Student: The target is uS5, a protein of the small ribosomal subunit, from Bacillota. Its sequence is: MARKQDRRQNRRQQEPESEFKEKLVAVNRVSKTVKGGRNIRFSALVVIGDEAGRVGAGVGKAVEIPEAIRKAVQDAKKHLINVPLKDTTIPHQAEGYFGTSKVVLLPAEEGAGVIAGGAARAVLELAGIRDIRTKSFGSSNPVNTVKATVEGLKLLRSAEHVARLRGKTVEEILG

The starting nanobody, numbered sequentially along its chain, is: EVQLVESGGGVVQPGGSLRLSCVASRIIFSFHTTAWYRQTPGNQRDWLATILTGGSTVYADSVKGRFTVSRDNAKNTVYLQMNSLRPEDTALYYCRDEYEGYWGQGTLVTVSS

Predicted complex (target, then binder):
Amino acid sequence: MARKQDRRQNRRQQEPESEFKEKLVAVNRVSKTVKGGRNIRFSALVVIGDEAGRVGAGVGKAVEIPEAIRKAVQDAKKHLINVPLKDTTIPHQAEGYFGTSKVVLLPAEEGAGVIAGGAARAVLELAGIRDIRTKSFGSSNPVNTVKATVEGLKLLRSAEHVARLRGKTVEEILG
Amino acid sequence: EVQLVESGGGVVQPGGSLRLSCVASRIIFSFHTTAWYRQTPGNQRDWLATILTGGSTVYADSVKGRFTVSRDNAKNTVYLQMNSLRPEDTALYYCRDEYEGYWGQGTLVTVSS
Repeated sequence: MARKQDRRQNRRQQEPESEFKEKLVAVNRVSKTVKGGRNIRFSALVVIGDEAGRVGAGVGKAVEIPEAIRKAVQDAKKHLINVPLKDTTIPHQAEGYFGTSKVVLLPAEEGAGVIAGGAARAVLELAGIRDIRTKSFGSSNPVNTVKATVEGLKLLRSAEHVARLRGKTVEEILG
Repeated sequence: EVQLVESGGGVVQPGGSLRLSCVASRIIFSFHTTAWYRQTPGNQRDWLATILTGGSTVYADSVKGRFTVSRDNAKNTVYLQMNSLRPEDTALYYCRDEYEGYWGQGTLVTVSS
């Protein structure tokens, strides 16, 4: 089942072999006490993106680290989002929330760089953002931080998108 | 057809170093997560290290601090730098494409006085 699905999705199509880069944000050992001893598993948090506006995050769990990573990548592919970019930055401020985490996303001038903690940075860089200021509040849990960052990115709208919704030109929106 | 070819194996004294290389046909390593495994006779292959397409690396506890996986995108080559080698590192070493599951033929590393 999984082999045929993988062949249909990836192997025989004319798509590039991979347009997505993958970054491992965290790997955690998860111990579970059961009858007869402890079971050790791993949880992997992965971010994927094309550095051109497509980005996704995923979590995978398995007995072995390579399998957990592979599951996390597949999970990330199911949750890809499109991020509107403005030159090297984002079009406007946004705030993302997940659990007790909040990530504030602020446009920045060219040359500012990606100002973010490591977990949020992975999302932003793989989305193709080169200049942005961020601030994280609440839990520093990497999963929540990554998800909060993604939620903030989902709120972004381009000037072209707003112009289309209002029946105006881009110049009229940028005013 | 996809082919992975390991090289750089050989005989080395305990405490020594070796650098293994993996080159591929029809796979561009910057687009494929790649890993190193090793195998001794009569045993399953043991995972050693993985390098993701974005450059992140992760290691098995048994080799952490002694082995380093890296990739040279210009040469389409993945490396395993092995330092502080021990007799128990004697094995056949494989690179593997973790996306489609292709294996190389292996390169033999022998650590002995």

Where does it sit?

Tutor: Mainly against a target strand carrying Glu22 and Leu24, and a helix carrying Ile65, Pro66 and Ile69. The binder's CDR2 loop runs along the strand, and its framework Trp47 rests on the helix. Every structure and every effect on binding here is a model's prediction, not a measurement.

Student: What happens with L52T, Y99L and Y102K?

Tutor: Predicted affinity holds level, so we keep the starting design. In CDR2, Leu52 lies against target Glu22, Leu24 and Ile69. The smaller, polar threonine keeps only Glu22 but adds a hydrogen bond to its backbone, perhaps an even trade. The pose shifts, and neither new CDR3 residue makes lasting contact.

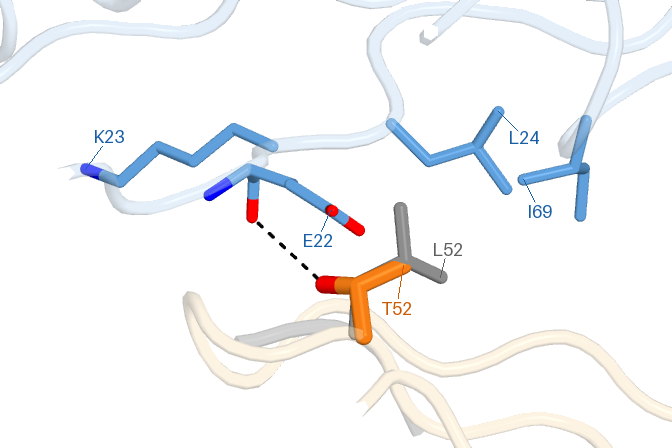
L52T near target Glu22, Leu24 and Ile69, with the old side chain gray, the new one orange and target residues blue. Throughout, dashed lines are the polar contacts of just the one model drawn; the description keeps to bonds found in a majority of the models.

Student: And H32R, Y99N and E100K?

Tutor: The modelled interaction gets stronger, and this becomes the working design. In a shifted pose, CDR1's Arg32 hydrogen-bonds to the backbone of target Pro16, while Asn99 and Lys100 graze target Ser18 and Glu15. Binder Val2 and Tyr102 also reach Glu15, and Phe31 meets target Glu17. Added positive charge plausibly suits this acidic loop.

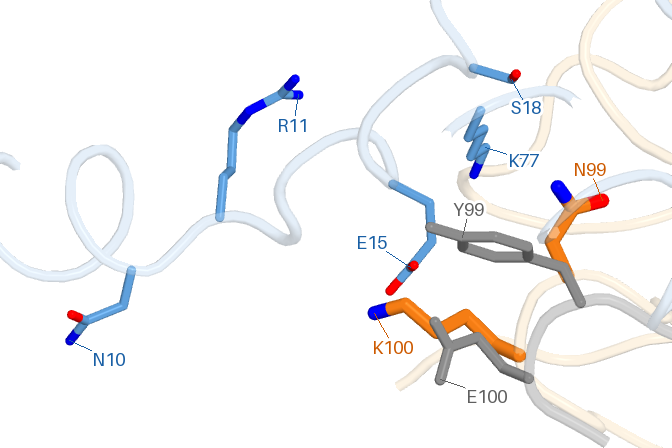
Y99N and E100K with target Glu15, Ser18 and Lys77.

Student: What about L52M with N99Q?

Tutor: The pair comes out ahead in the prediction and is carried forward. Met52 keeps leucine's contacts with target Glu22, Leu24 and Ile69, though not Lys23; its flexible chain may fit this largely hydrophobic patch better. Gln99 brushes target Ser18 and Glu22, and binder Arg32 gains a salt bridge to Glu15. Neither replacement can claim sole credit.

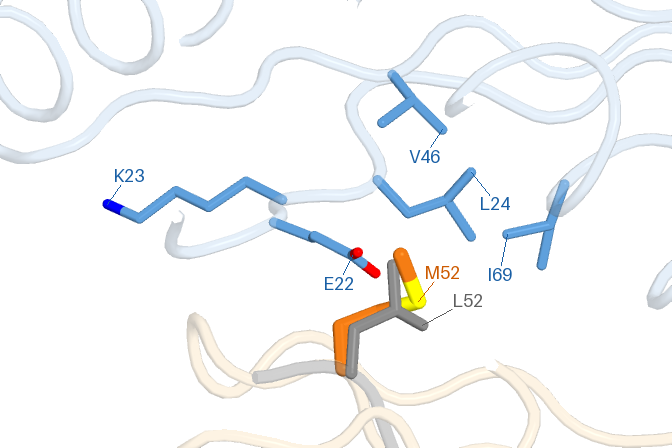
L52M beside target Glu22, Leu24 and Ile69.

Student: How do F31Y and T53V fare?

Tutor: Predicted affinity falls sharply. Tyr31 meets target Glu17 just as phenylalanine does. Valine resembles threonine in shape but lacks its hydroxyl, so position 53 loses its hydrogen bond to the target's Glu22 backbone, a likely cause. Binder Met52 also slips from Glu22 toward target Val46.

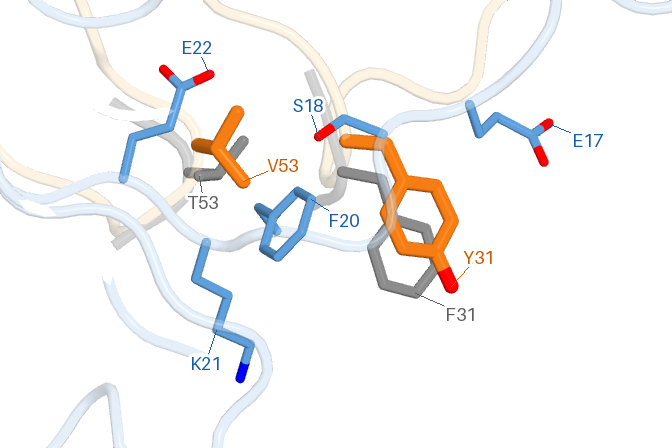
T53V and F31Y with target Glu17, Lys21 and Glu22.

Student: What do R26H and K100H do?

Tutor: They rank worse in the prediction. CDR1's position 26 lets go of target Gln13, and the pose moves. His100 and Gln99 hydrogen-bond to target Glu17 and Glu22, but the binder loses its Arg32 salt bridge and its Val2 and Phe31 contacts. Shedding positive charge near the acidic loop may be the cost.

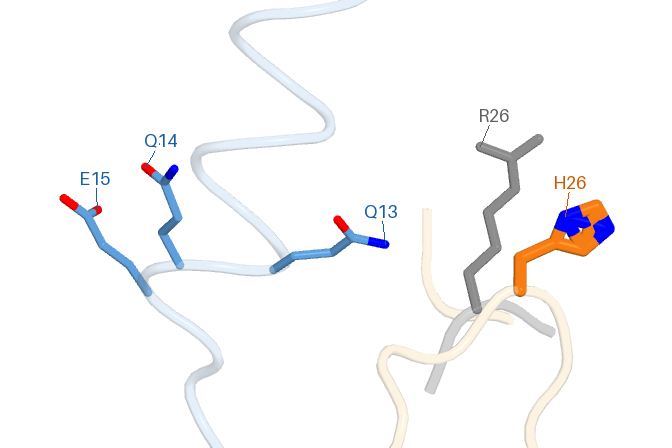
R26H near target Gln13, Gln14 and Glu15.

Student: Suppose F31Y comes with K100E?

Tutor: The modelled interaction gets weaker. Tyr31 only skims target Ser18, Glu100 finds no partner, and binder Val2, Arg32 and Tyr102 all lose their links to target Glu15. Repulsion between Glu100 and the acidic loop would fit.

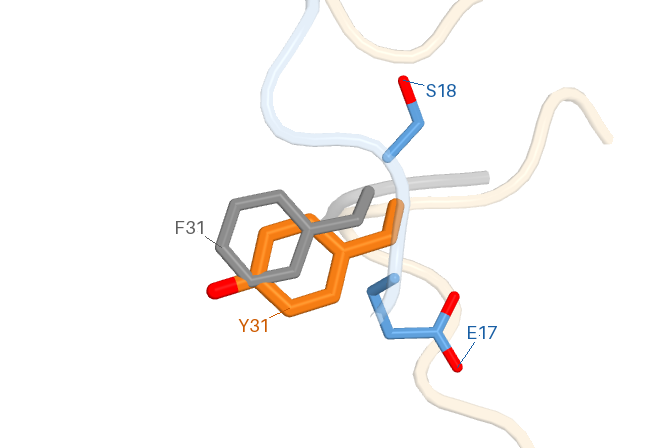
F31Y with target Glu17 and Ser18.

Student: And F31L with T53L?

Tutor: That comes out far behind in the prediction, with no reliable pose to read. Phe31's ring against target Glu17 is gone, and leucine, like valine, cannot supply Thr53's hydroxyl for the Glu22 backbone.

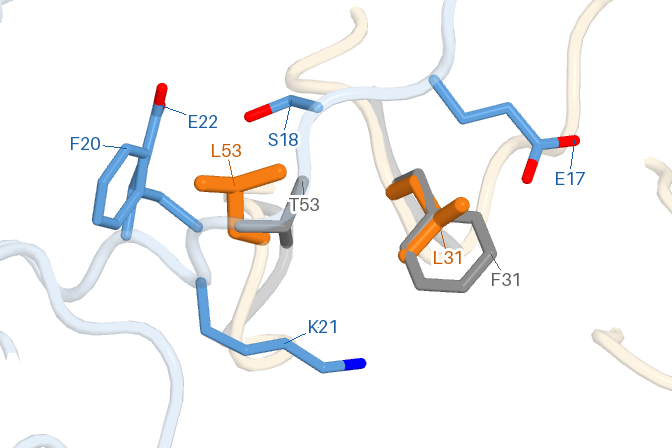
T53L and F31L laid onto the earlier design's pose, near target Glu17, Lys21 and Glu22.

Student: What follows from I28K, M52I and Y102W?

Tutor: Predicted affinity drops steeply, and the binder's placement becomes uncertain. In the working design, Ile28 grazes target Glu17, Met52 covers the Leu24 and Ile69 patch, and Tyr102 hydrogen-bonds to Glu15. Tryptophan lacks tyrosine's hydroxyl and isoleucine changes the shape at 52, but the cause cannot be singled out.

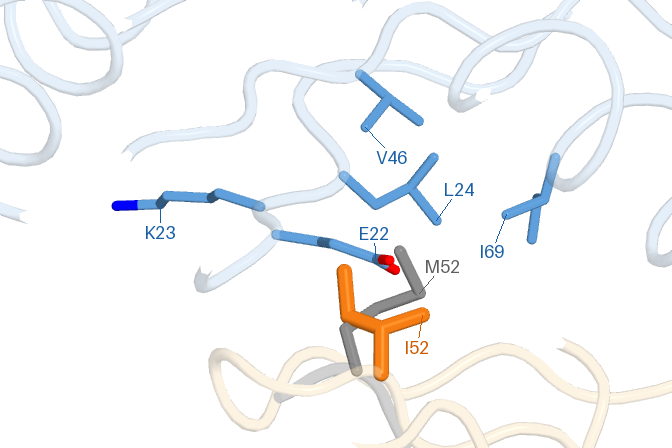
M52I with target Glu22, Leu24 and Ile69.

Student: How about R32K and M52R?

Tutor: The model ranks them far worse and settles on no pose. Lysine keeps Arg32's charge, though it may not reproduce the bonds to target Glu15 and Pro16. Arginine at 52 would push a charge against target Leu24 and Ile69, which seems the greater problem.

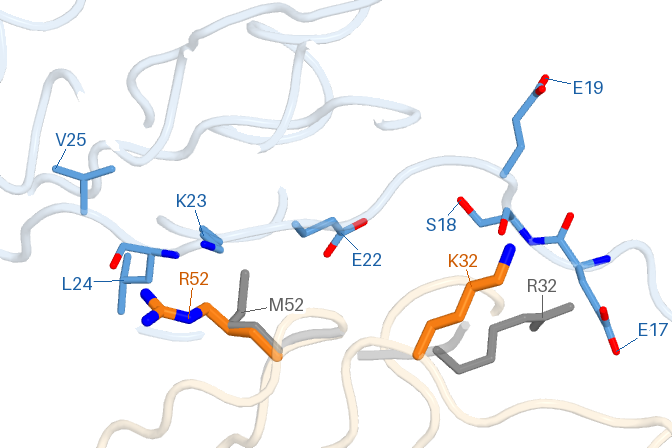
M52R and R32K laid onto the earlier design's pose, near target Glu17, Glu22 and Leu24.

Student: And M52R with R26N?

Tutor: Again the modelled interaction is much weaker, without a trustworthy pose. Asparagine shortens the side chain that reaches target Gln13. Still, M52R is common to this step and the previous one, which adds to the suspicion that the hydrophobic patch resists charge.

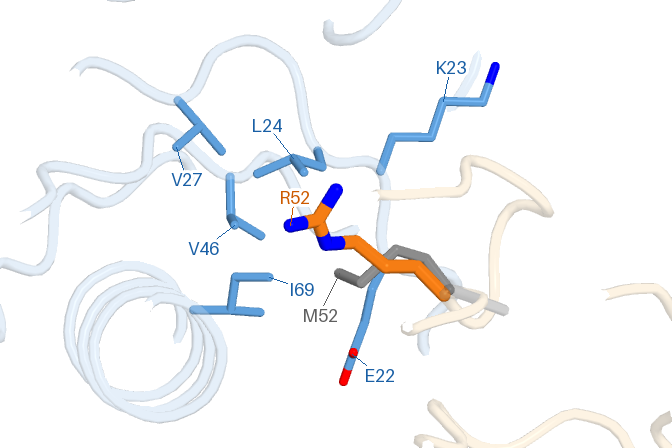
M52R laid onto the earlier design's pose, near target Leu24, Val46 and Ile69.

Student: What do T33P and G54D give?

Tutor: A large fall in predicted affinity, and no dependable pose. Binder Thr33 hydrogen-bonds to target Glu22, and Gly54 pairs with it backbone to backbone. Proline cannot donate a hydrogen bond, while aspartate adds bulk and negative charge beside a glutamate. Either could be disruptive.

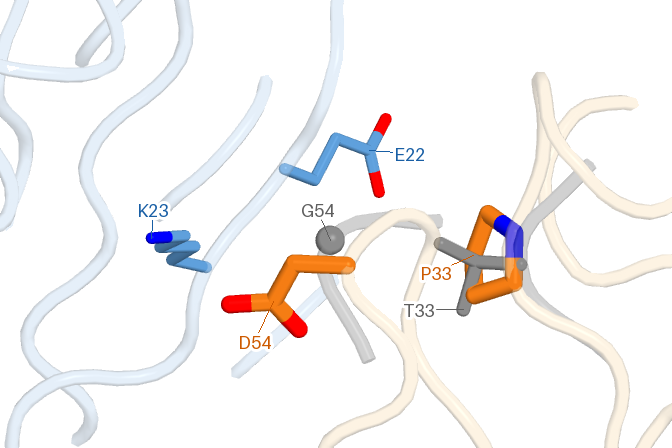
T33P and G54D laid onto the earlier design's pose, beside target Glu22 and Lys23.

Student: And S56A with R96E?

Tutor: They come out far behind in the prediction, with the placement unresolved. Alanine removes the hydroxyl that CDR2's Ser56 offers to the backbone of target Leu24. CDR3's Arg96 sits near target Arg70, so reversing its charge looks attractive, yet any benefit is invisible here.

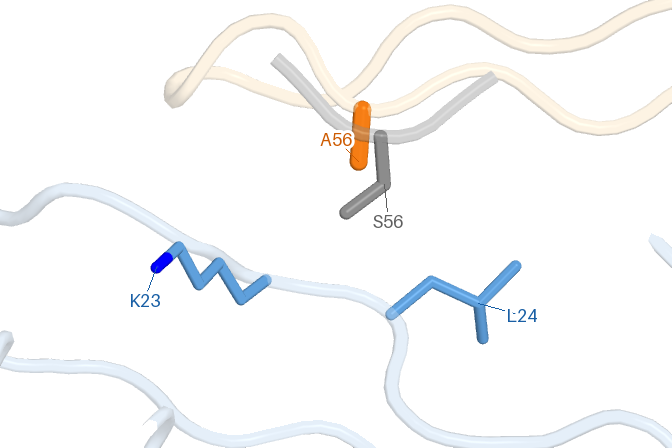
S56A beside target Lys23 and Leu24.

Student: What about Q99D and Y102E?

Tutor: Predicted affinity falls. Asp99 puts a negative charge near target Glu22, and Glu102 loses tyrosine's hold on target Glu15. Binder Val2 and Arg32 lose Glu15 too, although Met52 gains some packing. Acids appear ill suited to facing these glutamates.

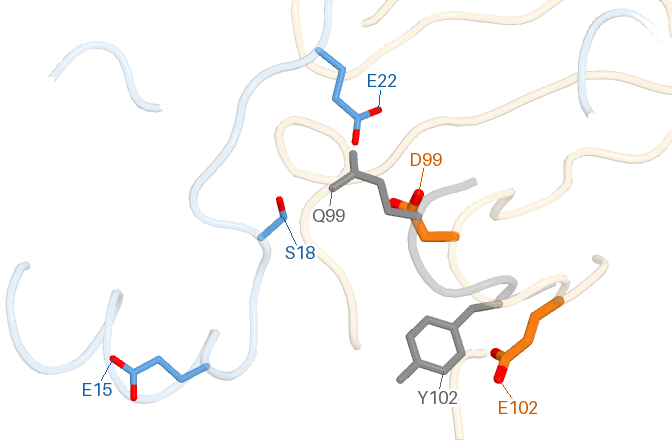
Q99D and Y102E with target Glu15, Ser18 and Glu22.

Student: How do F31L and R32H fare?

Tutor: They rank better in the prediction, giving a new working design. Neither Leu31 nor the restored His32 keeps steady contact, and binder Val2 and Tyr102 leave target Glu15. Those losses don't explain the gain, though Lys100 now forms a salt bridge with target Glu17. Since Leu31 is tolerated here, T53L looks the likelier culprit in their earlier pairing.

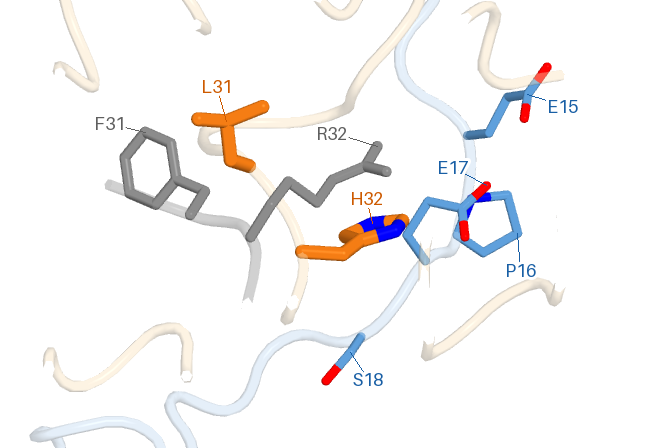
R32H and F31L near target Glu15, Pro16 and Glu17.

Student: Then L31Y, M52L and K100E?

Tutor: The modelled interaction gets much weaker. Tyr31 just reaches target Ser18 and Leu52 still covers the hydrophobic patch, but Glu100 forfeits the salt bridge to target Glu17. The pose shifts, and binder Glu98 loses its salt bridge to target Arg70. These lost charge pairs may account for the drop.

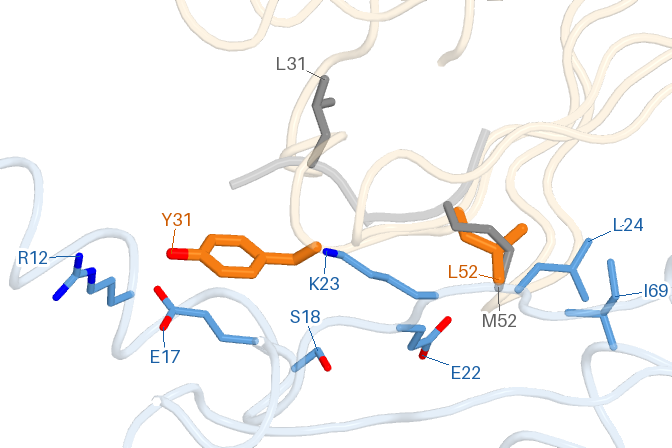
M52L and L31Y with target Ser18, Leu24 and Ile69.

Student: And I28D with R96S?

Tutor: Predicted affinity falls a long way. Position 28 has no steady contact before or after, and Ser96 removes the like-charge approach to target Arg70. The pose moves, and binder Gln99 gains a hydrogen bond to target Glu22. The contacts don't explain the result; Arg96 may help shape CDR3.

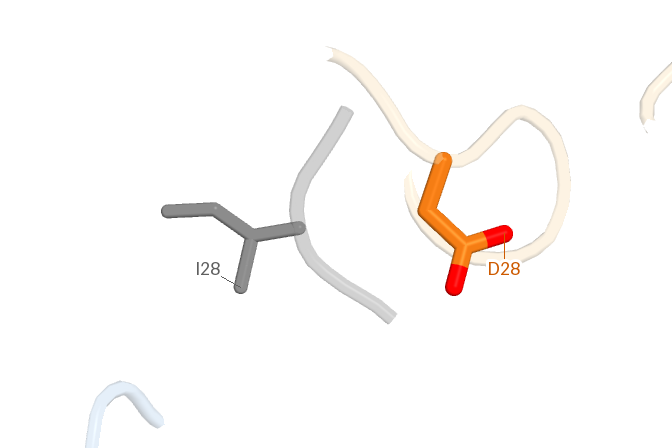
I28D, with the old binder laid onto the new pose and no target residue close enough to draw.

Student: Which design is best overall?

Tutor: The one reached with F31L and R32H, which differs from the start by F31L, L52M, Y99Q and E100K. It ranks far better than the start in the prediction, with a confidently modelled interface. Its sequence is: EVQLVESGGGVVQPGGSLRLSCVASRIIFSLHTTAWYRQTPGNQRDWLATIMTGGSTVYADSVKGRFTVSRDNAKNTVYLQMNSLRPEDTALYYCRDEQKGYWGQGTLVTVSS

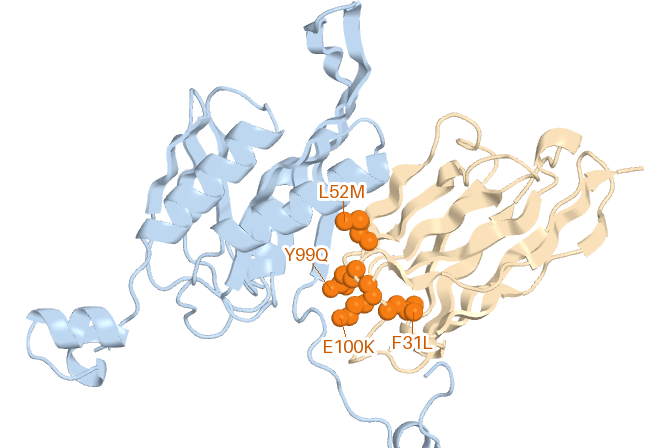
The final complex, with the target pale blue, the binder pale orange and side chains that differ from the start as orange spheres.

Student: So what does this target want from a binder?

Tutor: The predictions favor hydrogen bonds to its strand: binder Thr33, Thr53 and Gly54 to Glu22, and Ser56 to Leu24. They favor hydrophobic cover beside that, with binder Met52 on Leu24 and Ile69, Val58 on Leu24 and Ile65, and Trp47 on Ile65 and Pro66. Opposite charges complete the interface, binder Lys100 with target Glu17 and binder Glu98 with target Arg70, while contacts with target Glu15 appear dispensable.

They disfavor losing the hydroxyls at binder positions 53 and 56, proline at 33, aspartate at 54, arginine at 52, acids at 99, 100 or 102, and replacing Arg96. Every step combines replacements, so each of these preferences remains an inference.